User: The target is the RecJ OB domain-containing protein from Bacteriovorax sp. DB6_IX.

Target sequence: MPKENLAQFKENMNHMLSEIPEIQRTVQHLYDLEITPEEITPSLLKSLDLLEPFGMGNEKPKFKLKGGFLKSFDIMKDVHVRWNFSSRENPKLNLKGISFNYVGKWGHMSPSEIFERQKISGEELNVYFTLSLNYFNGNKYIQLMVDRLDFN

Starting minibinder: EEEEEEIIEKIKKKIRRAMRRAYRKFLEKKGGGDEEVLREFIKGIFDVFKGLDPQVSRMLKKIFEKKFKQNRKTFVKRLLRYFKKNQ

The predicted pose of the binder on its target:
């Protein structure tokens, strides 16, 4: 799988100057890397700092979750959503996410609609996010800053 | 965890050294080697990433390559600006 993803990336680079469609450029803006719940670790977050010396730190890496599902959610102050994602491979995992002002965003499915559609249809949920490492009571925890959720 | 932080700092030092090497080669070419400077920098970064867990290394390489594609024209300017500030 990694070899195939690298080969596709190289092919996209070859098309960049002459033939890359407008749609491909739009998709690239949505995320930089597909990532599984199991790959989201404190080690990864710390390693992202290595991108800083060449000026890429201001453009935080964007991720698309693969192999995950929405386990539960909580609405705060009527507009914010706390998400709890998990892994289809390891359902005991909990990945905490948050979206501020989500309910007011144009074109978004409600959290309940997402939860029910996923549950009834079994469709894979696409989650687009950046990563944050936060502290609570002296403990570090990973939080997904969720920009968008949709289905294929 | 603390041992991992120490490893990350050592890798940052190696990245800074690779960047300095690329800048020196750029100076040797008297400003005529923007693509060569970039190529040398990318090679140095990927060599440094080999010191990480293989899975993390692969992910960082993919992120780097994708962001380079998005920002190719400005990347060399950022690299050169970084060296001037950190000389």
């Amino acid at each position: 799988m990694p070899k195939e993803n690298l080969a596709q990336f190289k092919e996209n680079m070859n098309h960049m100057l002459s033939e890359i469609p407008e749609i491909q450029r739009t998709v690239q803006h949505l995320y930089d890397l597909e990532i599984t719940p199991e790959e989201i670790t404190p080690s990864l977050l710390k390693s992202l700092d290595l991108l800083e010396p060449f000026g890429m730190g201001n453009e935080k890496p964007k991720f698309k979750l693969k192999g995950g599902f929405l386990k539960s959610f909580d609405i705060m102050k009527d507009v914010h959503v706390r998400w709890n994602f998990s892994s289809r491979e390891n359902p005991k995992l909990n990945l905490k996410g948050i979206s501020f002002n989500y309910v007011g965003k144009w074109g978004h499915m409600s959290p309940s609609e997402i939860f029910e559609r996923q549950k009834i249809s079994g469709e894979e949920l696409n989650v687009y996010f950046t990563l944050s490492l936060n502290y609570f009571n002296g403990n570090k925890y990973i939080q997904l800053m969720v920009d968008r959720l949709d289905f294929n | 965890e603390e041992e991992e932080e120490e490893i990350i700092e050592k890798i940052k030092k190696k990245i800074r050294r690779a960047m300095r090497r690329a800048y020196r080669k750029f100076l040797e070419k008297k400003g005529g080697g923007d693509e060569e400077v970039l190529r040398e920098f990318i090679k140095g970064i990927f060599d440094v990433f080999k010191g990480l867990d293989p899975q993390v290394s692969r992910m960082l390489k993919k992120i780097f390559e994708k962001k380079f594609k998005q920002n190719r024209k400005t990347f060399v300017k950022r690299l050169l600006r970084y060296f001037k500030k950190n000389q």

Expert: All the structures here, and all verdicts on binding, are computed rather than measured.

User: What do I11Q in the binder's first helix and M59I in its third do?

Expert: Predicted binding improves, making this mutant the best design so far. Gln11 only grazes the target's Leu50, which Ile11 packs against. Ile59 keeps methionine's contacts with the target's Glu39 and Leu44 but gives up Leu33 and Ile35. The binder also shifts, and these losses don't explain the gain.

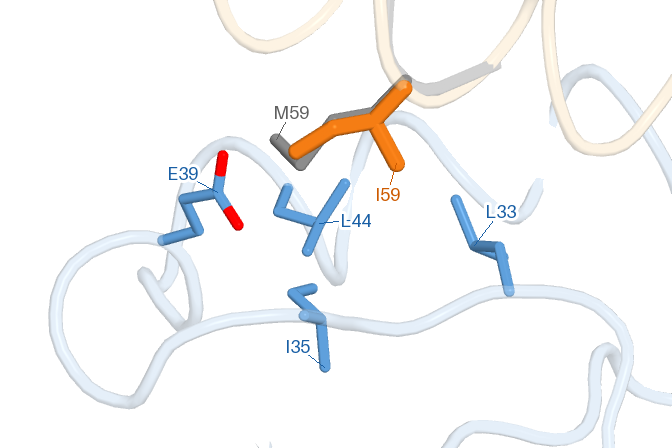
M59I overlaid by Leu33, Ile35, Glu39 and Leu44, with old side chains gray, new ones orange and target residues blue. Here and below, any dashes link polar atoms that lie close in one sampled model; the description keeps to bonds found in a majority of the models.

User: What about adding L52K, in a loop, and R78Y, in the third helix?

Expert: The mutant is far less likely to bind, by the model, and is dropped. Leu52 rests on the target's Leu50, and Arg78 on its Met56, but the mutant has no reliable placement. A charged lysine may be a poor neighbor for leucine, though Tyr78 could also be responsible.

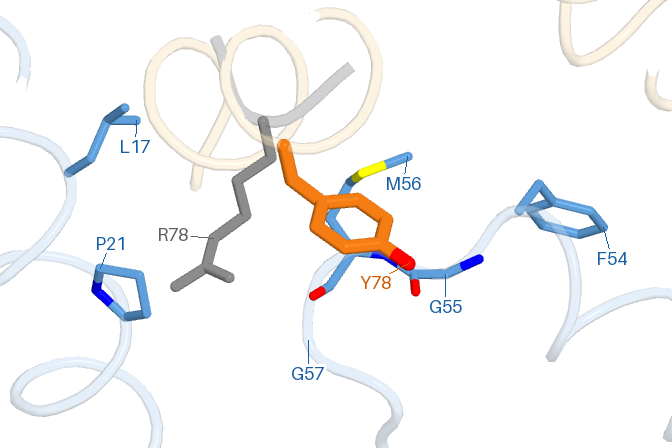
R78Y overlaid on the earlier pose, near the target's Phe54 and Met56.

User: And V48A, L52Q and L79G?

Expert: Predicted affinity decreases, so these are left out. Ala48, in the second helix, loses valine's faint touch on the target's Leu50. Gln52 leaves Leu50 too and merely brushes Ser47, while Gly79 comes just within reach of Pro53. The binder moves, breaking its Lys67 salt bridge to the target's Asp32. Lost hydrophobic cover is a plausible cause, as is a helix loosened by glycine.

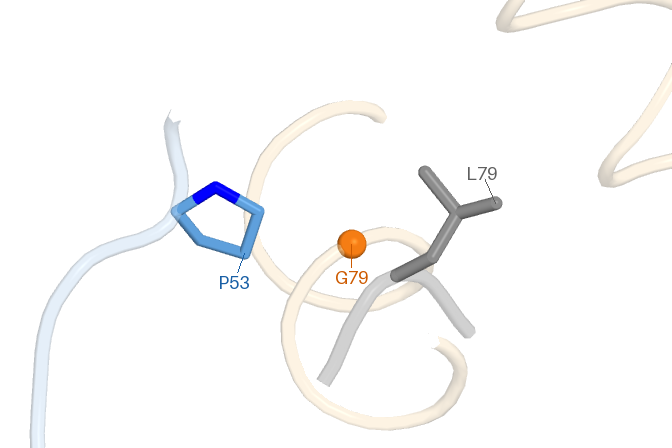
L79G overlaid beside the target's Pro53.

User: How do I63F and K77M fare in the third helix?

Expert: They are predicted to weaken binding and aren't kept. Ile63 sits in a hydrophobic pocket formed by the target's Leu33, Leu51, Pro61 and Phe63. The phenylalanine trades contact with the target's Phe63 for Asp32, and the binder's Met19 and Ile45 come off the target's Phe54. Position 77 makes no lasting contact either way, so I suspect the ring is too bulky.

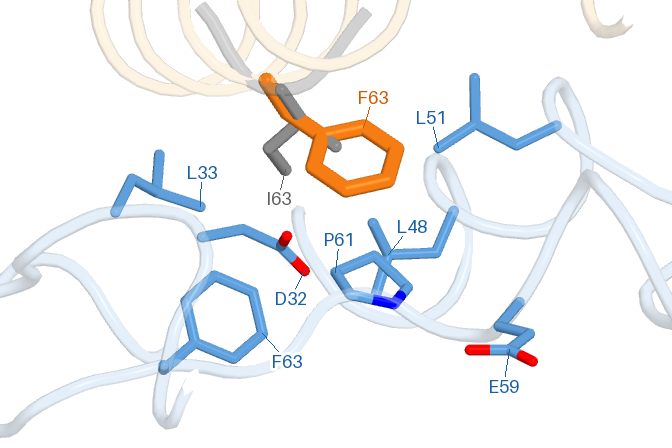
I63F among the target's Asp32, Leu33, Leu51, Pro61 and Phe63.

User: What happens with F41M and Q70E?

Expert: Predicted binding is essentially unchanged, and the best design so far stands. In the second helix, Met41 loses phenylalanine's packing on the target's Phe54. In the third, Glu70 turns a glancing contact with the target's His29 into a hydrogen bond, but brings negative charge near its Asp32. These effects may cancel.

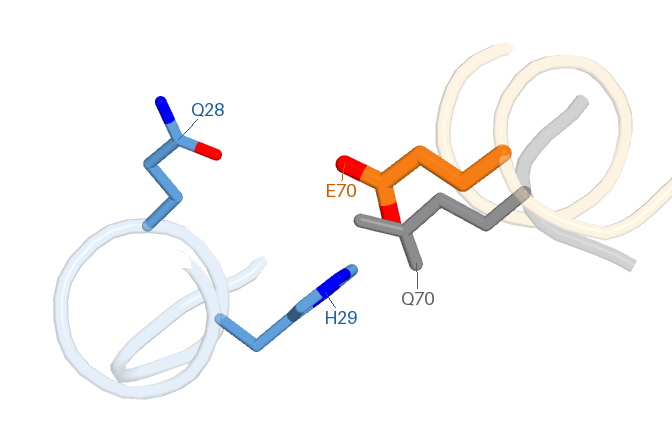
Q70E next to the target's Gln28 and His29.

User: And the neighboring mutations I63E and F64M?

Expert: Predicted affinity falls sharply, so both are discarded. Ile63 fills the target's hydrophobic pocket and Phe64 lies against its Phe54, whereas the mutant can't be positioned with confidence. Burying glutamate's charge is probably costly, and methionine removes an aromatic pairing as well.

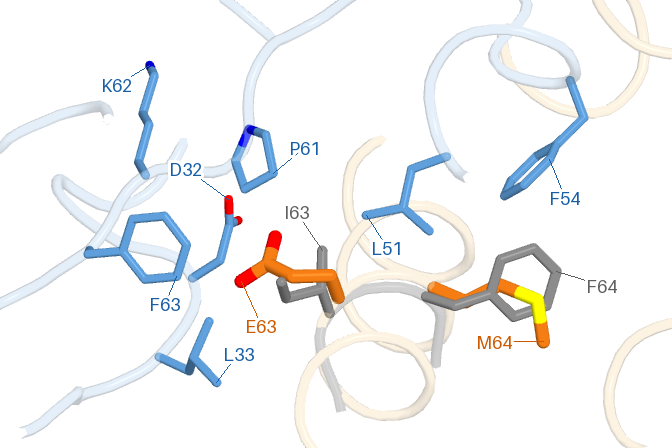
I63E and F64M overlaid on the earlier pose, by the target's Leu33, Leu51, Phe54 and Pro61.

User: What do Q55Y and R81I do, at opposite ends of the third helix?

Expert: They are predicted to impair binding and are set aside. Gln55 lies against the target's Glu39, a contact tyrosine fails to hold, while position 81 stays clear of the target. The binder's Met19 and Ile45 also lose the target's Phe54. Glutamine's flexible polar chain may suit this acidic edge better than a rigid ring.

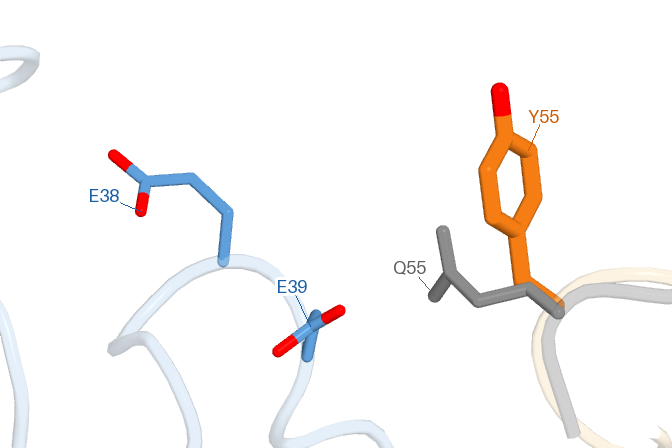
Q55Y near the target's Glu38 and Glu39.

User: How about V56N, K67H and N71H, along the same helix?

Expert: Predicted affinity increases, and this becomes the best design so far. Asn56 keeps valine's packing on the target's Leu44 and adds a hydrogen bond to Ser43. His67 exchanges lysine's salt bridge with the target's Asp32 for packing on Met56. His71 hydrogen-bonds to the target's Glu59, where asparagine has no stable contact. The new polar pairings may outweigh the lost bridge, but no single mutation can be credited.

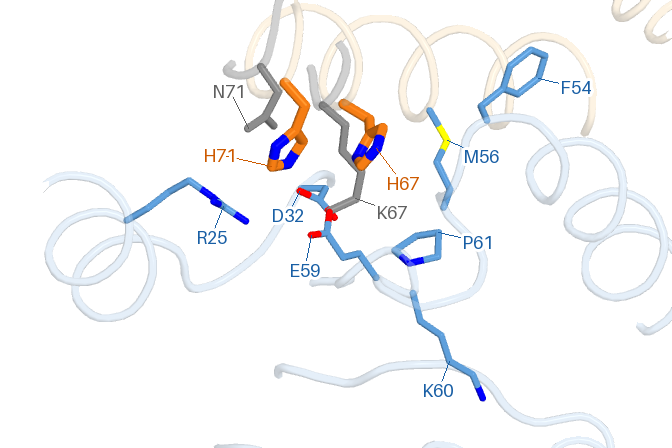
K67H and N71H near the target's Asp32, Met56 and Glu59.

User: What follows from adding F64Y and F75L?

Expert: Predicted binding is reduced, so both phenylalanines stay. Each packs from the third helix onto the target's Phe54. In the shifted mutant, Tyr64 meets the target's Leu51 instead, and Leu75 has no steady partner. Stripping aromatic neighbors from Phe54 is a likely reason.

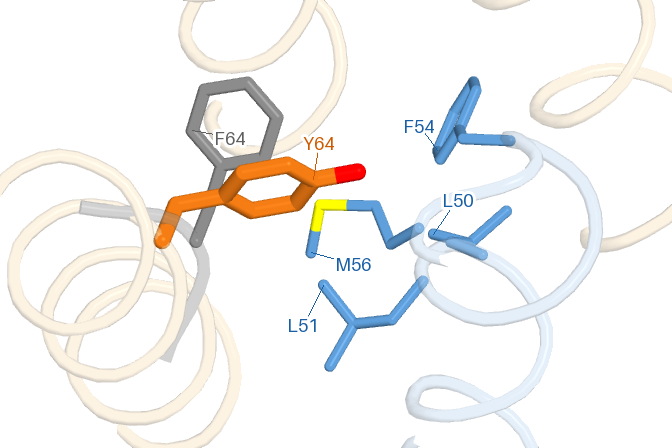
F64Y by the target's Leu51, Phe54 and Met56.

User: And K12V, in the first helix, with I63V?

Expert: By the model, this mutant is much less likely to bind, and it goes no further. Val12 keeps lysine's contact with the target's Leu50 and adds Lys46. Val63 retains Pro61 and picks up Leu48 in the target's pocket, but loses Leu33, Leu51 and Phe63. The first helix also moves along the target. Valine may be too short for the pocket, and it is a weak helix former at both sites.

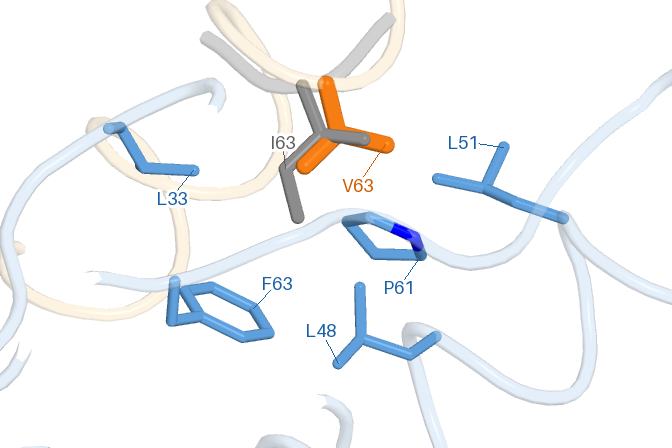
I63V among the target's Leu33, Leu48, Leu51, Pro61 and Phe63.

User: What do N56L and R78Q change?

Expert: They lower predicted affinity and aren't adopted. Leu56 packs on the target's Ser43 and Leu44, but its side chain cannot form asparagine's hydrogen bond. Gln78 loses arginine's hydrogen bond to the target's Gly55 backbone. The shifted binder gains a salt bridge from Lys12 to the target's Asp49, apparently too little to compensate.

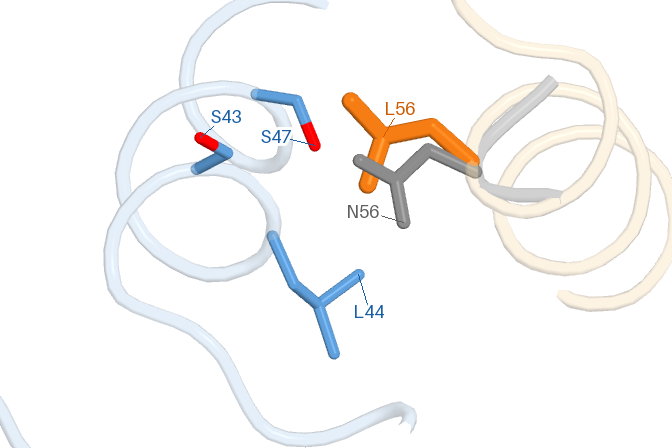
N56L overlaid by the target's Ser43, Leu44 and Ser47.

User: What about Q11L and I63L?

Expert: The pair is predicted to strengthen binding, and the mutant takes over as the best design so far. Leu11 meets the target's Leu50 as glutamine does, but with a wholly nonpolar side chain. Leu63 touches the same pocket residues as isoleucine. Elsewhere, the binder's Leu60 gains the target's Leu51, Tyr82 reaches Pro53, and His67 hydrogen-bonds to the Phe54 backbone. Leucine's shape and preference for helices may seat the binder better, though either mutation could be responsible.

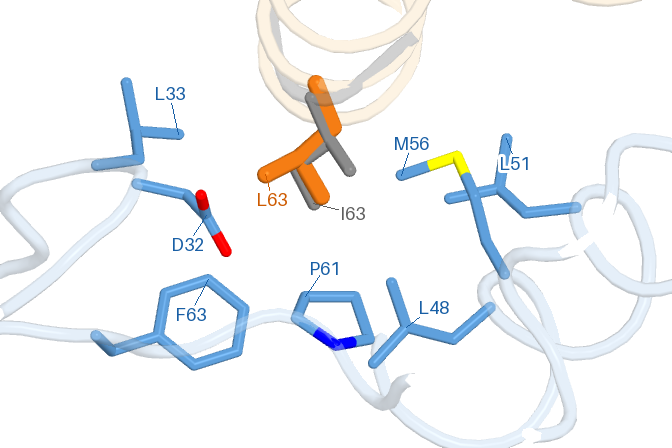
I63L among the target's Leu33, Leu51, Pro61 and Phe63.

User: How does that design respond to E4W, K12N and F49Y?

Expert: Predicted binding is greatly reduced, and the mutations are rejected. Before them, Glu4 hydrogen-bonds to the target's Ser43, Lys12 lies along Asp49 and Leu50, and Phe49, in the second helix, covers Leu50 and Leu51. No dependable arrangement emerges afterward. Removing a polar pairing and placing polar groups against leucines could both hurt.

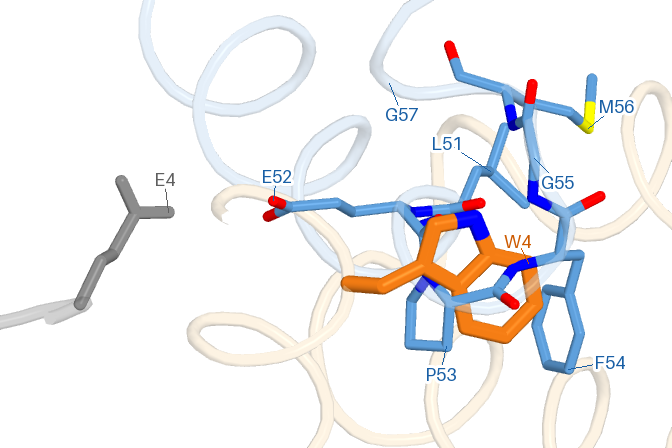
E4W overlaid on the earlier pose, with the target's Leu51 through Gly57.

User: And R78V with Y82W, late in the third helix?

Expert: Predicted affinity holds about steady, so neither is carried forward. Val78 packs on the target's Phe54, which arginine only skims, while Trp82 loses tyrosine's contact with Pro53. One hydrophobic contact seems to replace another.

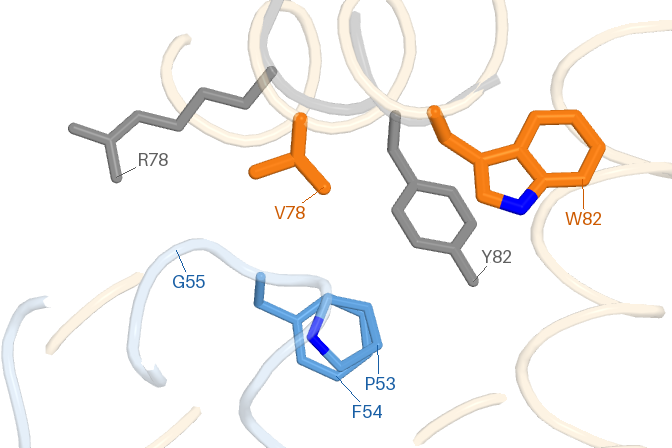
R78V and Y82W overlaid by the target's Pro53, Phe54 and Gly55.

User: What do K12Y, I59M and K66N do together?

Expert: They are predicted to weaken binding severely and are left behind. Lys12 and Lys66 lie by the target's Asp49 and Asp32 respectively, and Ile59 by its Glu39 and Leu44. The mutant's placement is too uncertain to read. Methionine is the starting residue at 59, so I suspect the loss of positive charge beside the aspartates.

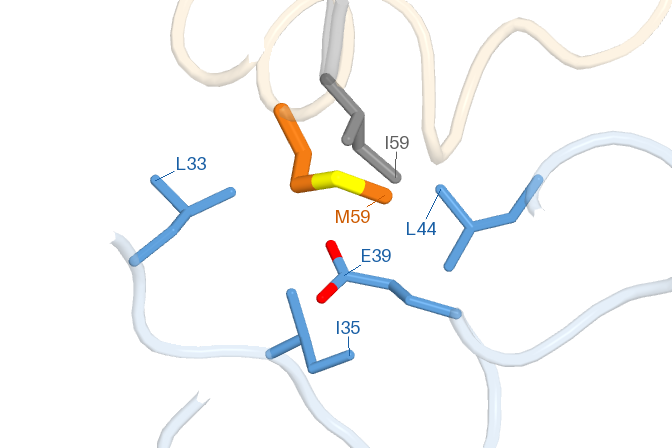
I59M by the target's Leu33, Ile35, Glu39 and Leu44.

User: How about L60W and H67Y?

Expert: Predicted affinity drops steeply, so neither is retained. Leu60 fits against the target's Ser47, Leu50 and Leu51, and His67 against Phe54 and Met56. With the larger rings, the model finds no convincing complex. Tryptophan may overcrowd the middle of the interface, though tyrosine could contribute.

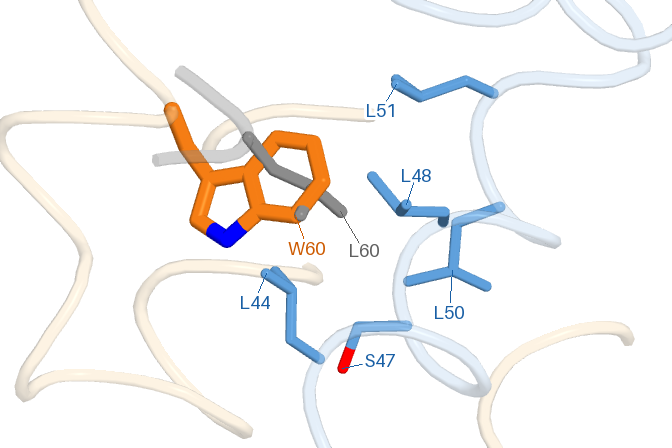
L60W overlaid on the earlier pose, by the target's Ser47, Leu50 and Leu51.

User: And H67Y with I8W, in the first helix?

Expert: This mutant is also far less likely to bind, by the model, and is dropped. Tyr67 keeps histidine's contacts, including the backbone hydrogen bond. Trp8 spreads from the target's Lys46 onto Ser47 and Leu50, while the binder's Glu4 loses Ser43 and its Phe49 loses Leu50. Tryptophan may wedge the first helix aside, but Tyr67, shared with the previous mutant, remains a suspect.

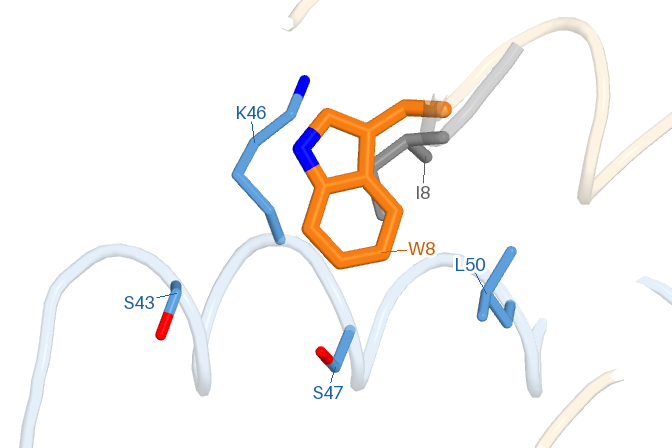
I8W by the target's Lys46, Ser47 and Leu50.

User: What about F41V, N56T and H71Y?

Expert: Predicted binding is much reduced, and these aren't kept. Val41 cannot reach the target's Phe54. Thr56 still packs on the target's Leu44 but loses the Ser43 hydrogen bond, which the binder's Asp53 picks up. Tyr71 just grazes the target's Glu59, where His71 no longer has a steady contact. The binder's Leu60 also loses Leu51, and His67 its backbone hydrogen bond. The mutant with F41M loses the same Phe54 contact with little predicted cost, so that loss alone probably isn't the explanation.

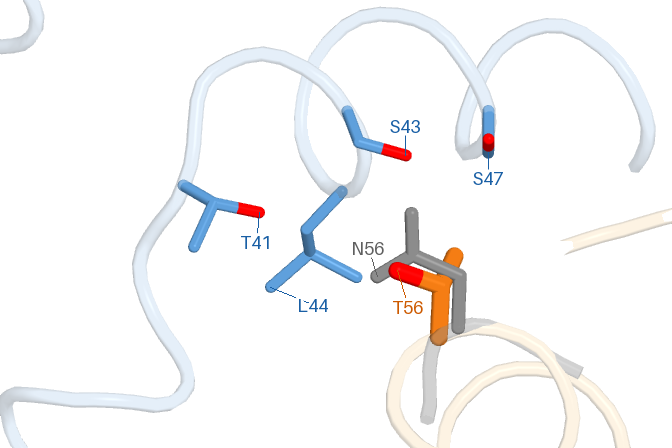
N56T by the target's Ser43, Leu44 and Ser47.

User: Which design is best overall?

Expert: The one that gains Q11L and I63L. Relative to the start it carries I11L, V56N, M59I, I63L, K67H and N71H, with far stronger predicted binding and a confidently modelled interface.

Its sequence: EEEEEEIIEKLKKKIRRAMRRAYRKFLEKKGGGDEEVLREFIKGIFDVFKGLDPQNSRILKKLFEKHFKQHRKTFVKRLLRYFKKNQ

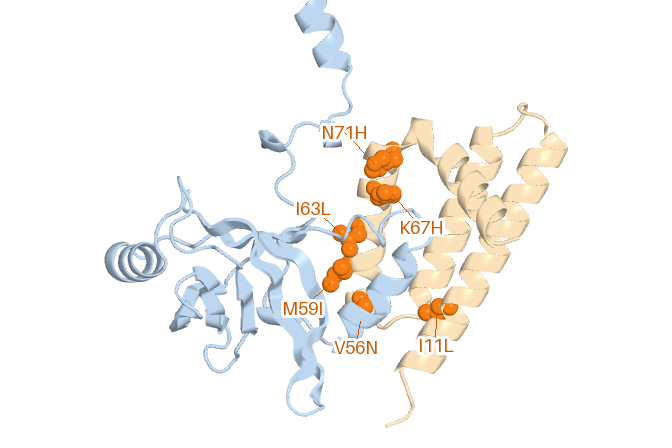
The final complex, with the target pale blue, the binder pale orange and the changed side chains as orange spheres.

User: So what does this target want from a binder?

Expert: The predictions favor a snug hydrophobic center, although mutations come in groups and individual preferences are inferred. Binder position 63 does best with leucine in the pocket of the target's Leu33, Leu51, Pro61 and Phe63. The binder's Leu11, Ile15, Phe49, Leu52 and Leu60 cover the target's Leu50, while its Phe41, Ile45 and Phe64 gather around Phe54, and Ile59 rests on Leu44.

At the rim, the predictions favor polar binder residues: Glu4 and Asn56 hydrogen-bonding to the target's Ser43, Gln55 by Glu39, Lys12 and Lys66 by the aspartates, and His67 reaching the Phe54 backbone.

They argue against charged, aromatic or shorter side chains at binder position 63, polar ones at 52, tryptophan at 4, 8 or 60, tyrosine at 67, and replacing Lys12, Asn56 or Phe64.